# Reading an antibody interface on acyl carrier protein

The surface at issue on acyl carrier protein is mostly helical, with short loops at its edges and many acidic side chains around a few hydrophobic ones. The binder is an antibody Fv, with a heavy chain (HC) and a light chain (LC), each numbered sequentially.

Target sequence: MFNKVVEIIIEQLGVEDKEITMETSLMKDLEADSLDAVEIIMALEDEFGIEIPDTEAENFKSIGDIVKYIEANK

Starting binder: VH: QVQLQQSGTELMRPGASVKISCKAFGYTFTRYTINWMKQRPGQGLDWIGYIGLGNGSTTNNRKFKGKATLTVDRSSSTAYMELSSLTSEDSAVYYCARGFGKISKFLYWGQGTLVTVSA VL: DIVLTQSPTYLAVSLGQRATISCRASESVYFLDNYLLHWYQQKPGQPPKLLIYRASRLQSGIPARFSGSGSRTDFTLTINPVETDDVATYYCQQSLQTPYTFGSGTKLEIK

A model of the two together, with the target as the first chain:
């Protein structure tokens, strides 16, 4: 799960050679802006076949939060 | 595997109305829209409008006011566009595409529906 | 309405060379540190295919020989090197405000 989520995020942001862990922040560590975040959520929904409501997405602080949500809702 | 599948070719007479469909396969997401585009043979694309999959809210291009009506059936994840009072100027390929508000880049497109209006 | 003016209308480029396609918007398409200007490729009988979004972001699955640049009102799609598979019509599109609008298109041919 973690590896697939990271793969999608790396592709969407065009980041390479960065260490990404469950604690990595999209905004702070990967410098994603609000439009990047929206597009990442869209890509995750498409890949995993789930809906991620805005209220849930707003609470994601780290990659780990994203992974946990996807695992619980897939 | 997000997919948009459109209804088939329509051969119509002037003055009639036609309703074409765009079915979203996979998932119905409340924040996505279905956008409609018109492309006449050998010409560019005109955006007709969009409809929200979750709430049925529409935004239409003024150019198509009174011509195109957008609706959605949320239970079947199917969007519809009805073209009224058809003329030869309505002969075109019509595409649906999934969008997301202001950042509507169109990644997923239907295959297109040919509408031909002839006397 | 935001008018998108593409140039040239027709472009013939030798295999392996660089193709440059311009799109000029009648107003800035700026939004939240982004430019809401997207590029599509369309081949006959097919729907448009997204290449570049938000001016410079390469869509997943699109070859790196496609790139986009520009700011405010002036945008460029670059194909380098041009390959035979690139024979198509190219469109820019803005999503800053409704009605969303497309450029009139640039047809790329191999000479």
């Amino acid at each position: 799960m973690f590896n697939k989520v990271v793969e999608i995020i790396i592709e969407q942001l065009g980041v390479e050679d960065k260490e990404i862990t469950m604690e990595t922040s999209l905004m702070k560590d990967l410098e994603a802006d609000s439009l990047d975040a929206v597009e990442i959520i869209m890509a995750l929904e498409d890949e995993f076949g789930i809906e991620i409501p805005d209220t849930e997405a707003e609470n994601f602080k780290s990659i780990g939060d994203i992974v946990k949500y996807i695992e619980a809702n897939k | 595997q997000v997919q948009l599948q459109q209804s088939g070719t329509e051969l119509m007479r002037p003055g009639a109305s036609v309703k074409i469909s765009c079915k979203a396969f996979g998932y119905t997401f409340t924040r996505y829209t279905i956008n409609w585009m018109k492309q006449r043979p050998g010409q560019g694309l005109d955006w007709i409008g969009y409809i929200g999959l979750g709430n049925g809210s529409t935004t239409n291009n003024r150019k198509f006011k009174g011509k195109a009506t957008l609706t959605v059936d949320r239970s079947s994840s199917t969007a519809y566009m009805e073209l009224s009072s058809l003329t030869s100027e309505d002969s075109a390929v019509y595409y649906c595409a999934r969008g997301f508000g202001k950042i509507s880049k169109f990644l997923y497109w239907g295959q297109g529906t040919l509408v031909t209006v002839s006397a | 309405d935001i008018v998108l003016t593409q140039s040239p209308t027709y472009l013939a480029v030798s295999l392996g060379q660089r193709a440059t396609i311009s799109c000029r918007a009648s107003e800035s398409v700026y939004f939240l540190d982004n430019y809401l200007l997207h590029w599509y490729q369309q081949k006959p009988g097919q729907p448009p295919k997204l290449l570049i979004y938000r001016a410079s972001r390469l869509q997943s699955g699109i070859p790196a020989r496609f790139s986009g640049s520009g700011s405010r009102t002036d945008f460029t799609l670059t194909i380098n090197p041009v390959e035979t598979d690139d024979v198509a019509t190219y469109y820019c599109q803005q999503s800053l405000q409704t009605p969303y609008t497309f450029g009139s298109g640039t047809k790329l041919e191999i000479k």

All structures and outcomes here come from computation, not measurement. Each mutant is compared with the parent sequence, meaning the best design so far. The starting binder has no reliably predicted placement on the target.

## The CDR loops of both chains

Would LC R54N be expected to tighten or loosen the grip on the target? LC Arg54, in CDR-L2, has no assignable contacts yet.

Prediction: loosen it. The mutant also fails to settle, so contacts offer no explanation, though losing a positive charge may be unhelpful near an acidic surface.

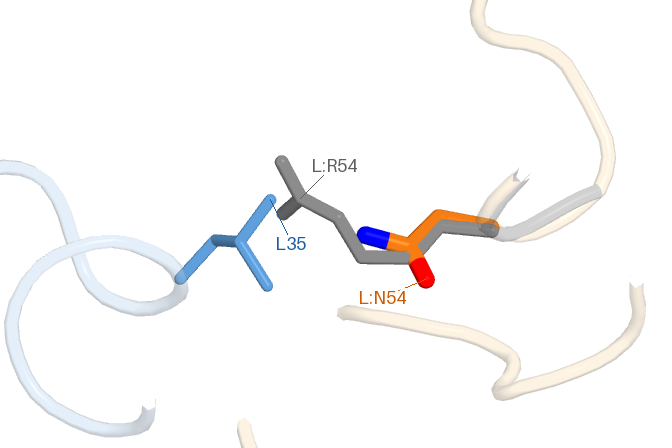
LC R54N near target Leu35, with the old binder laid onto the new pose; old side chains are gray, new ones orange and target residues blue. Throughout, dashed lines are the polar contacts of just the one model drawn; only those that persist from model to model count as bonds in the text.

Should you prioritize HC R31N, HC F100L and LC N34D together? These positions, in CDR-H1, CDR-H3 and CDR-L1, likewise have no established partners.

Prediction: no, deprioritize them; binding falls. Placement stays uncertain. The mutant is more negative, which may suit this target poorly, but no single substitution can be blamed.

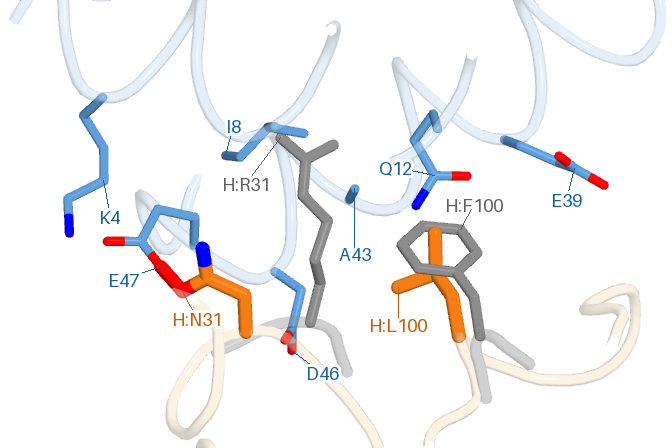
HC R31N and F100L, with the old binder laid onto the new pose, amid target residues including Gln12, Glu39 and Asp46.

Would the binder be expected to bind better or worse after HC Y32R? HC Tyr32, in CDR-H1, has no defined contact.

Prediction: better. A credible pose appears. HC Arg32 forms salt bridges with target Glu45 and Asp46, lies against Met42 and hydrogen-bonds to its backbone. A long, positive side chain probably suits this spot because it can serve all three residues. This mutant becomes the parent sequence.

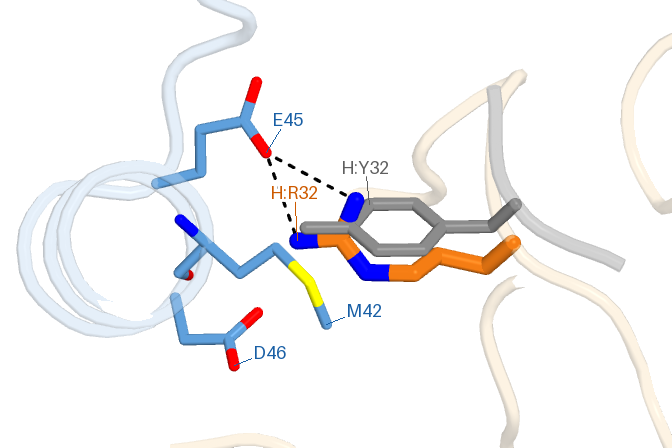
HC Y32R with target Met42, Glu45 and Asp46.

## Contacts along the acidic helix and its edges

What verdict describes the expected effect of HC F100L with LC L36P and S60R? HC Phe100 rests on target Val38 and Met42, LC Leu36 grazes target Leu35, and LC Ser60 hydrogen-bonds to target Glu11.

Prediction: decline. The pose becomes unreliable. Leucine may cover the hydrophobic patch less fully, or proline may distort CDR-L1. Adding an arginine evidently does not guarantee a gain.

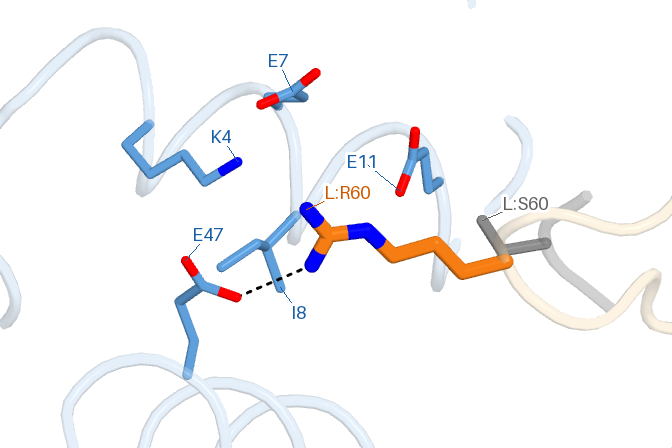
LC S60R with target Lys4, Glu7, Ile8, Glu11 and Glu47.

In which direction does HC Y27T with LC R54S and S60A push modelled binding? HC Tyr27 touches target Gly49. LC Arg54 pairs with target Asp33, Asp36 and Glu39 and leans on Leu35, while LC Ser60 bonds to target Glu11.

Prediction: steeply downward. No dependable pose remains. Losing the arginine from that acidic cluster is a plausible cause, though the other substitutions may contribute.

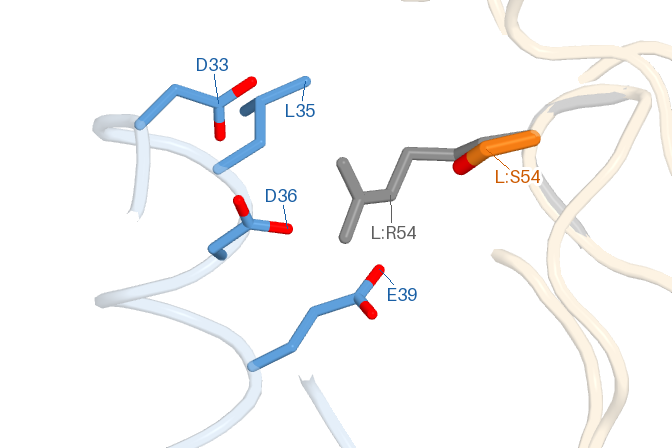
LC R54S, laid onto the earlier design's pose, with target Asp33, Leu35, Asp36 and Glu39.

Would HC R32K be expected to tighten or loosen the grip? HC Arg32 engages target Met42, Glu45 and Asp46.

Prediction: loosen it. The binder loses its defined position despite keeping the charge. Arginine's broad guanidinium group can probably reach several acceptors at once in a way that lysine's single amino group cannot.

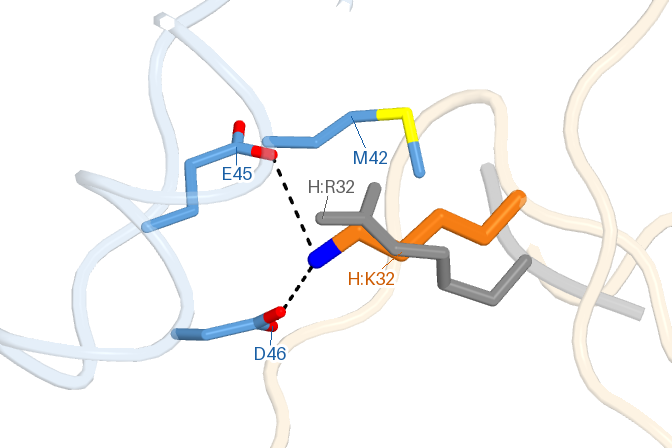
HC R32K with target Met42, Glu45 and Asp46.

Does HC R31I with HC F100V and LC R57S deserve priority? HC Arg31 forms salt bridges with target Glu45 and Asp54 and bonds to the Ile52 backbone. HC Phe100 covers target Val38 and Met42, and LC Arg57 pairs with target Asp36.

Prediction: no; binding falls sharply. The placement is again doubtful. Two charged anchors vanish and a hydrophobic contact residue shrinks, and any of these could matter.

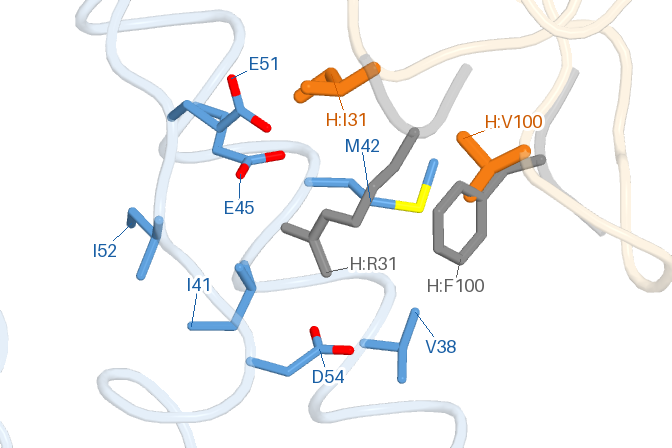
HC R31I and F100V, laid onto the earlier design's pose, with target residues including Val38, Met42, Glu45 and Asp54.

Is binding expected to be better or worse after HC F29N and R31P? HC Phe29 lies across target Glu45, Asp46 and the Gly49 to Glu51 loop, while HC Arg31 holds target Glu45, Ile52 and Asp54.

Prediction: much worse. No trustworthy pose emerges. CDR-H1 gives up both a ring and a charge, and proline may also bend its backbone unfavorably.

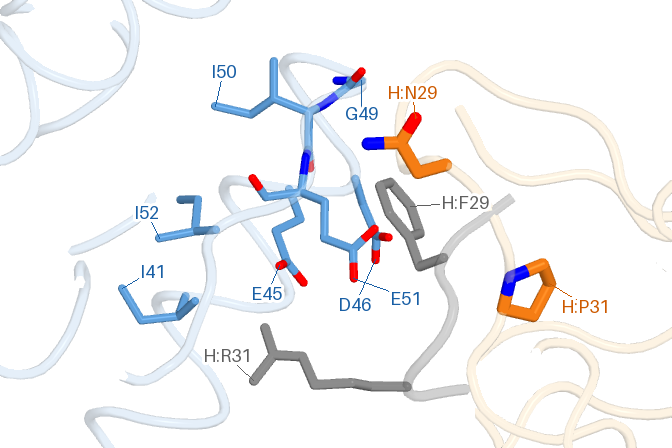
HC F29N and R31P, laid onto the earlier design's pose, with target residues including Glu45, Asp46, Glu51 and Ile52.

What is the expected binding consequence of LC Y53F? LC Tyr53, a framework residue, sits against target Glu39 and hydrogen-bonds to the Gln12 backbone.

Prediction: none. Phenylalanine keeps the Glu39 packing but lacks the hydrogen bond, suggesting that the hydroxyl adds little. The parent sequence keeps its tyrosine.

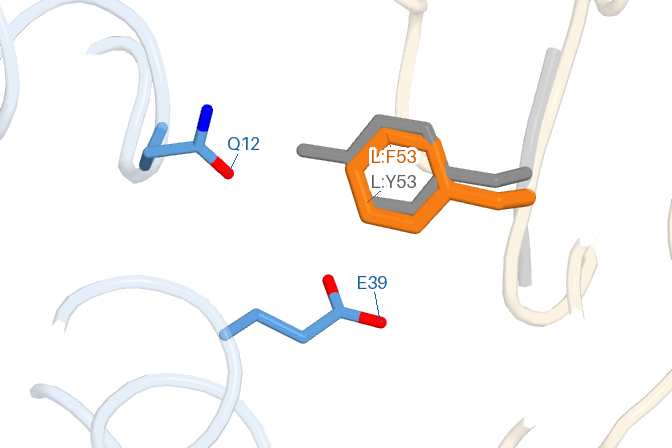
LC Y53F with target Gln12 and Glu39.

Which way do HC F29S and R31Y push modelled binding? HC Phe29 again starts against target Glu45, Asp46 and the adjoining loop, and HC Arg31 against Glu45, Ile52 and Asp54.

Prediction: far downward. The pose cannot be trusted. Tyrosine offers bulk and a hydrogen-bond donor but no salt bridge. Every mutant replacing HC Arg31 has fared worse, although each carries other substitutions too.

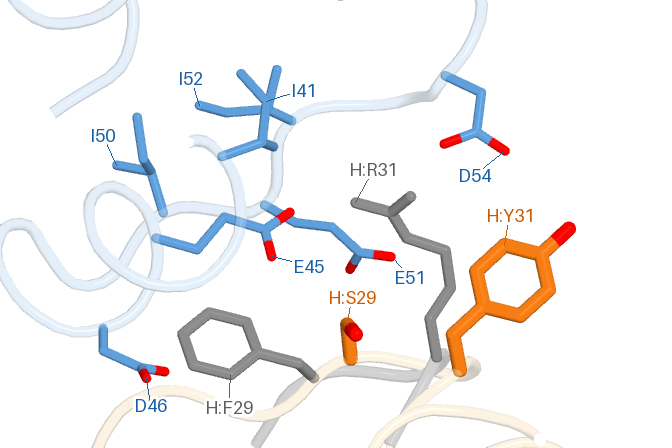
HC R31Y and F29S, laid onto the earlier design's pose, with target residues including Glu45, Ile52 and Asp54.

## Around target Glu39, and CDR-H2

Would HC K105Y with LC Y53R and S60Y be expected to tighten or loosen the grip? HC Lys105 forms a salt bridge with target Glu39, LC Tyr53 contacts target Glu39 and Gln12, and LC Ser60 bonds to target Glu11.

Prediction: tighten it greatly. LC Arg53 preserves the tyrosine's contacts and adds a salt bridge to Glu39, which HC Tyr105 now packs against and hydrogen-bonds to. LC Tyr60 rests on Glu11 without the hydrogen bond, and HC Phe100 slips off target Val38. Enclosing Glu39 more fully may explain the gain, but this mutant cannot apportion credit. All three substitutions enter the parent sequence.

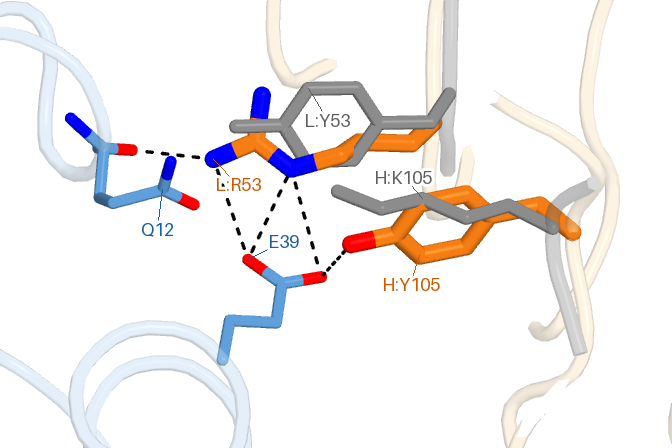
LC Y53R and HC K105Y with target Gln12 and Glu39.

Should you prioritize HC G52D with S57D? Neither HC Gly52 nor Ser57, both in CDR-H2, touches the target consistently.

Prediction: yes, prioritize them; binding rises. Neither aspartate makes a lasting contact either. HC Tyr27 gains packing on target Glu45 while HC Phe29 loses it, which hardly explains the result; the effect may be indirect. Both substitutions are carried forward.

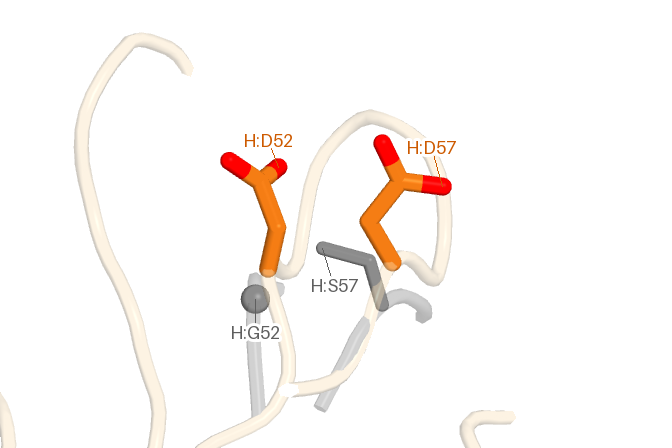
HC G52D and S57D, with no target residue close enough to be drawn.

## CDR-H3 and the light-chain framework

Would you expect better or worse binding after HC R98K and F100M? In the current parent sequence, HC Arg98 pairs with target Asp46, and HC Phe100 lies on Met42 and once more on Val38.

Prediction: much worse. The binder adopts a different pose, with HC Lys98 pairing with target Glu11 and HC Met100 touching Glu11 and Gln12. Although both substitutions look conservative, the original side-chain shapes probably help hold CDR-H3 in register.

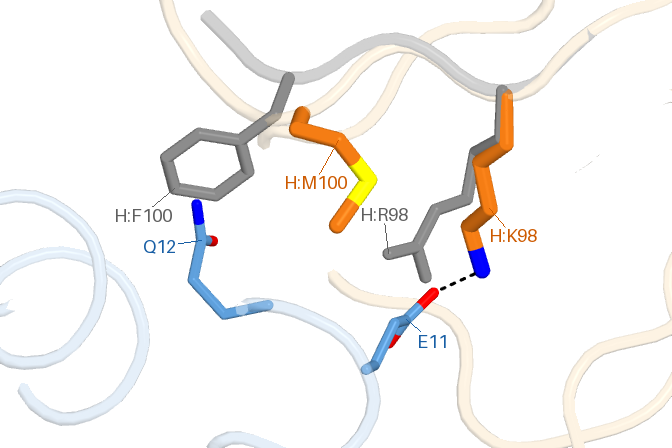
HC F100M and R98K, with the old binder laid onto the new pose, beside target Glu11 and Gln12.

Which verdict fits the expected effect of HC R98F? This replaces only HC Arg98, the salt-bridge partner of target Asp46.

Prediction: decline, and a large one. Phenylalanine finds no steady partner, and HC Tyr27 loses target Gly49 and Ile50. The arginine appears both to anchor Asp46 and to support nearby CDR-H1 packing.

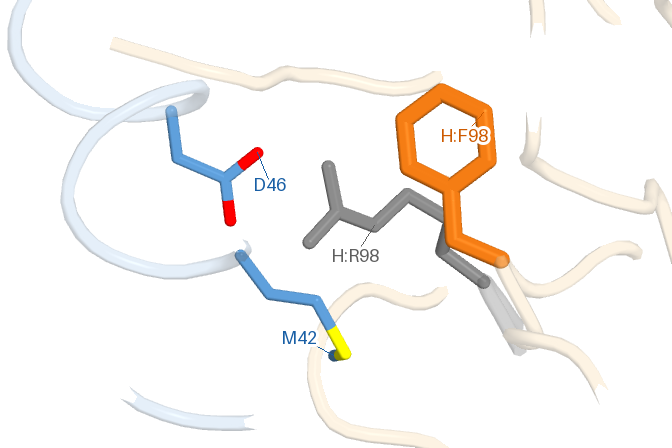
HC R98F with target Met42 and Asp46.

In which direction does LC R53Y push modelled binding? LC Arg53 packs on target Glu39, forms a salt bridge with it and bonds to the Gln12 backbone.

Prediction: sharply downward. The restored tyrosine retains the packing and hydrogen bond but not the salt bridge, and HC Tyr27 loses target Glu45 and Ile50. This reversal isolates LC Arg53 as important in this background, most likely for its charge.

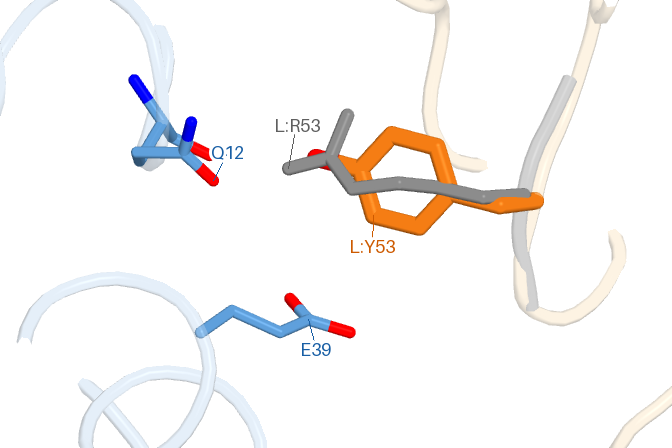
LC R53Y with target Gln12 and Glu39.

## The whole interface

The best design carries HC Y32R, G52D, S57D and K105Y with LC Y53R and S60Y. It has a confidently modelled interface and is predicted to bind far better than the starting binder.

Final binder: VH: QVQLQQSGTELMRPGASVKISCKAFGYTFTRRTINWMKQRPGQGLDWIGYIDLGNGDTTNNRKFKGKATLTVDRSSSTAYMELSSLTSEDSAVYYCARGFGKISYFLYWGQGTLVTVSA VL: DIVLTQSPTYLAVSLGQRATISCRASESVYFLDNYLLHWYQQKPGQPPKLLIRRASRLQYGIPARFSGSGSRTDFTLTINPVETDDVATYYCQQSLQTPYTFGSGTKLEIK

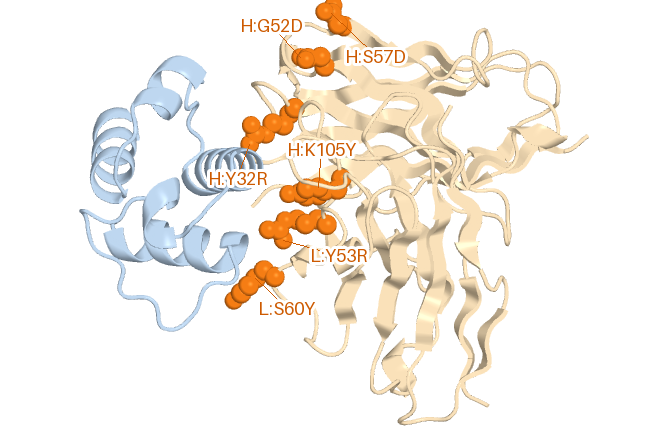
The final complex, with the target pale blue, the binder pale orange and side chains that differ from the start as orange spheres.

The predictions favor arginines placed against the target's acids. Single substitutions give the clearest support to HC Arg32 at target Glu45 and Asp46, HC Arg98 at Asp46, and LC Arg53 at Glu39. Less direct evidence supports HC Arg31 at target Glu45 and Asp54, and LC Arg54 and Arg57 at the cluster of target Asp33, Asp36 and Glu39.

Between these charges, the preferred model uses large hydrophobic or aromatic side chains. HC Phe100 covers target Val38 and Met42, while HC Ile103 and LC Phe31 meet target Leu35. HC Tyr27, HC Tyr105 and LC Tyr60 lie against target Gly49, Glu39 and Glu11, respectively.

The predictions argue against neutralizing the contacting arginines, assuming lysine can stand in for them, or replacing HC Phe29 and Phe100, although those rings are only tested alongside other changes. Added acids are tolerated in CDR-H2, away from the target, so where a charge sits seems to matter more than the binder's net charge.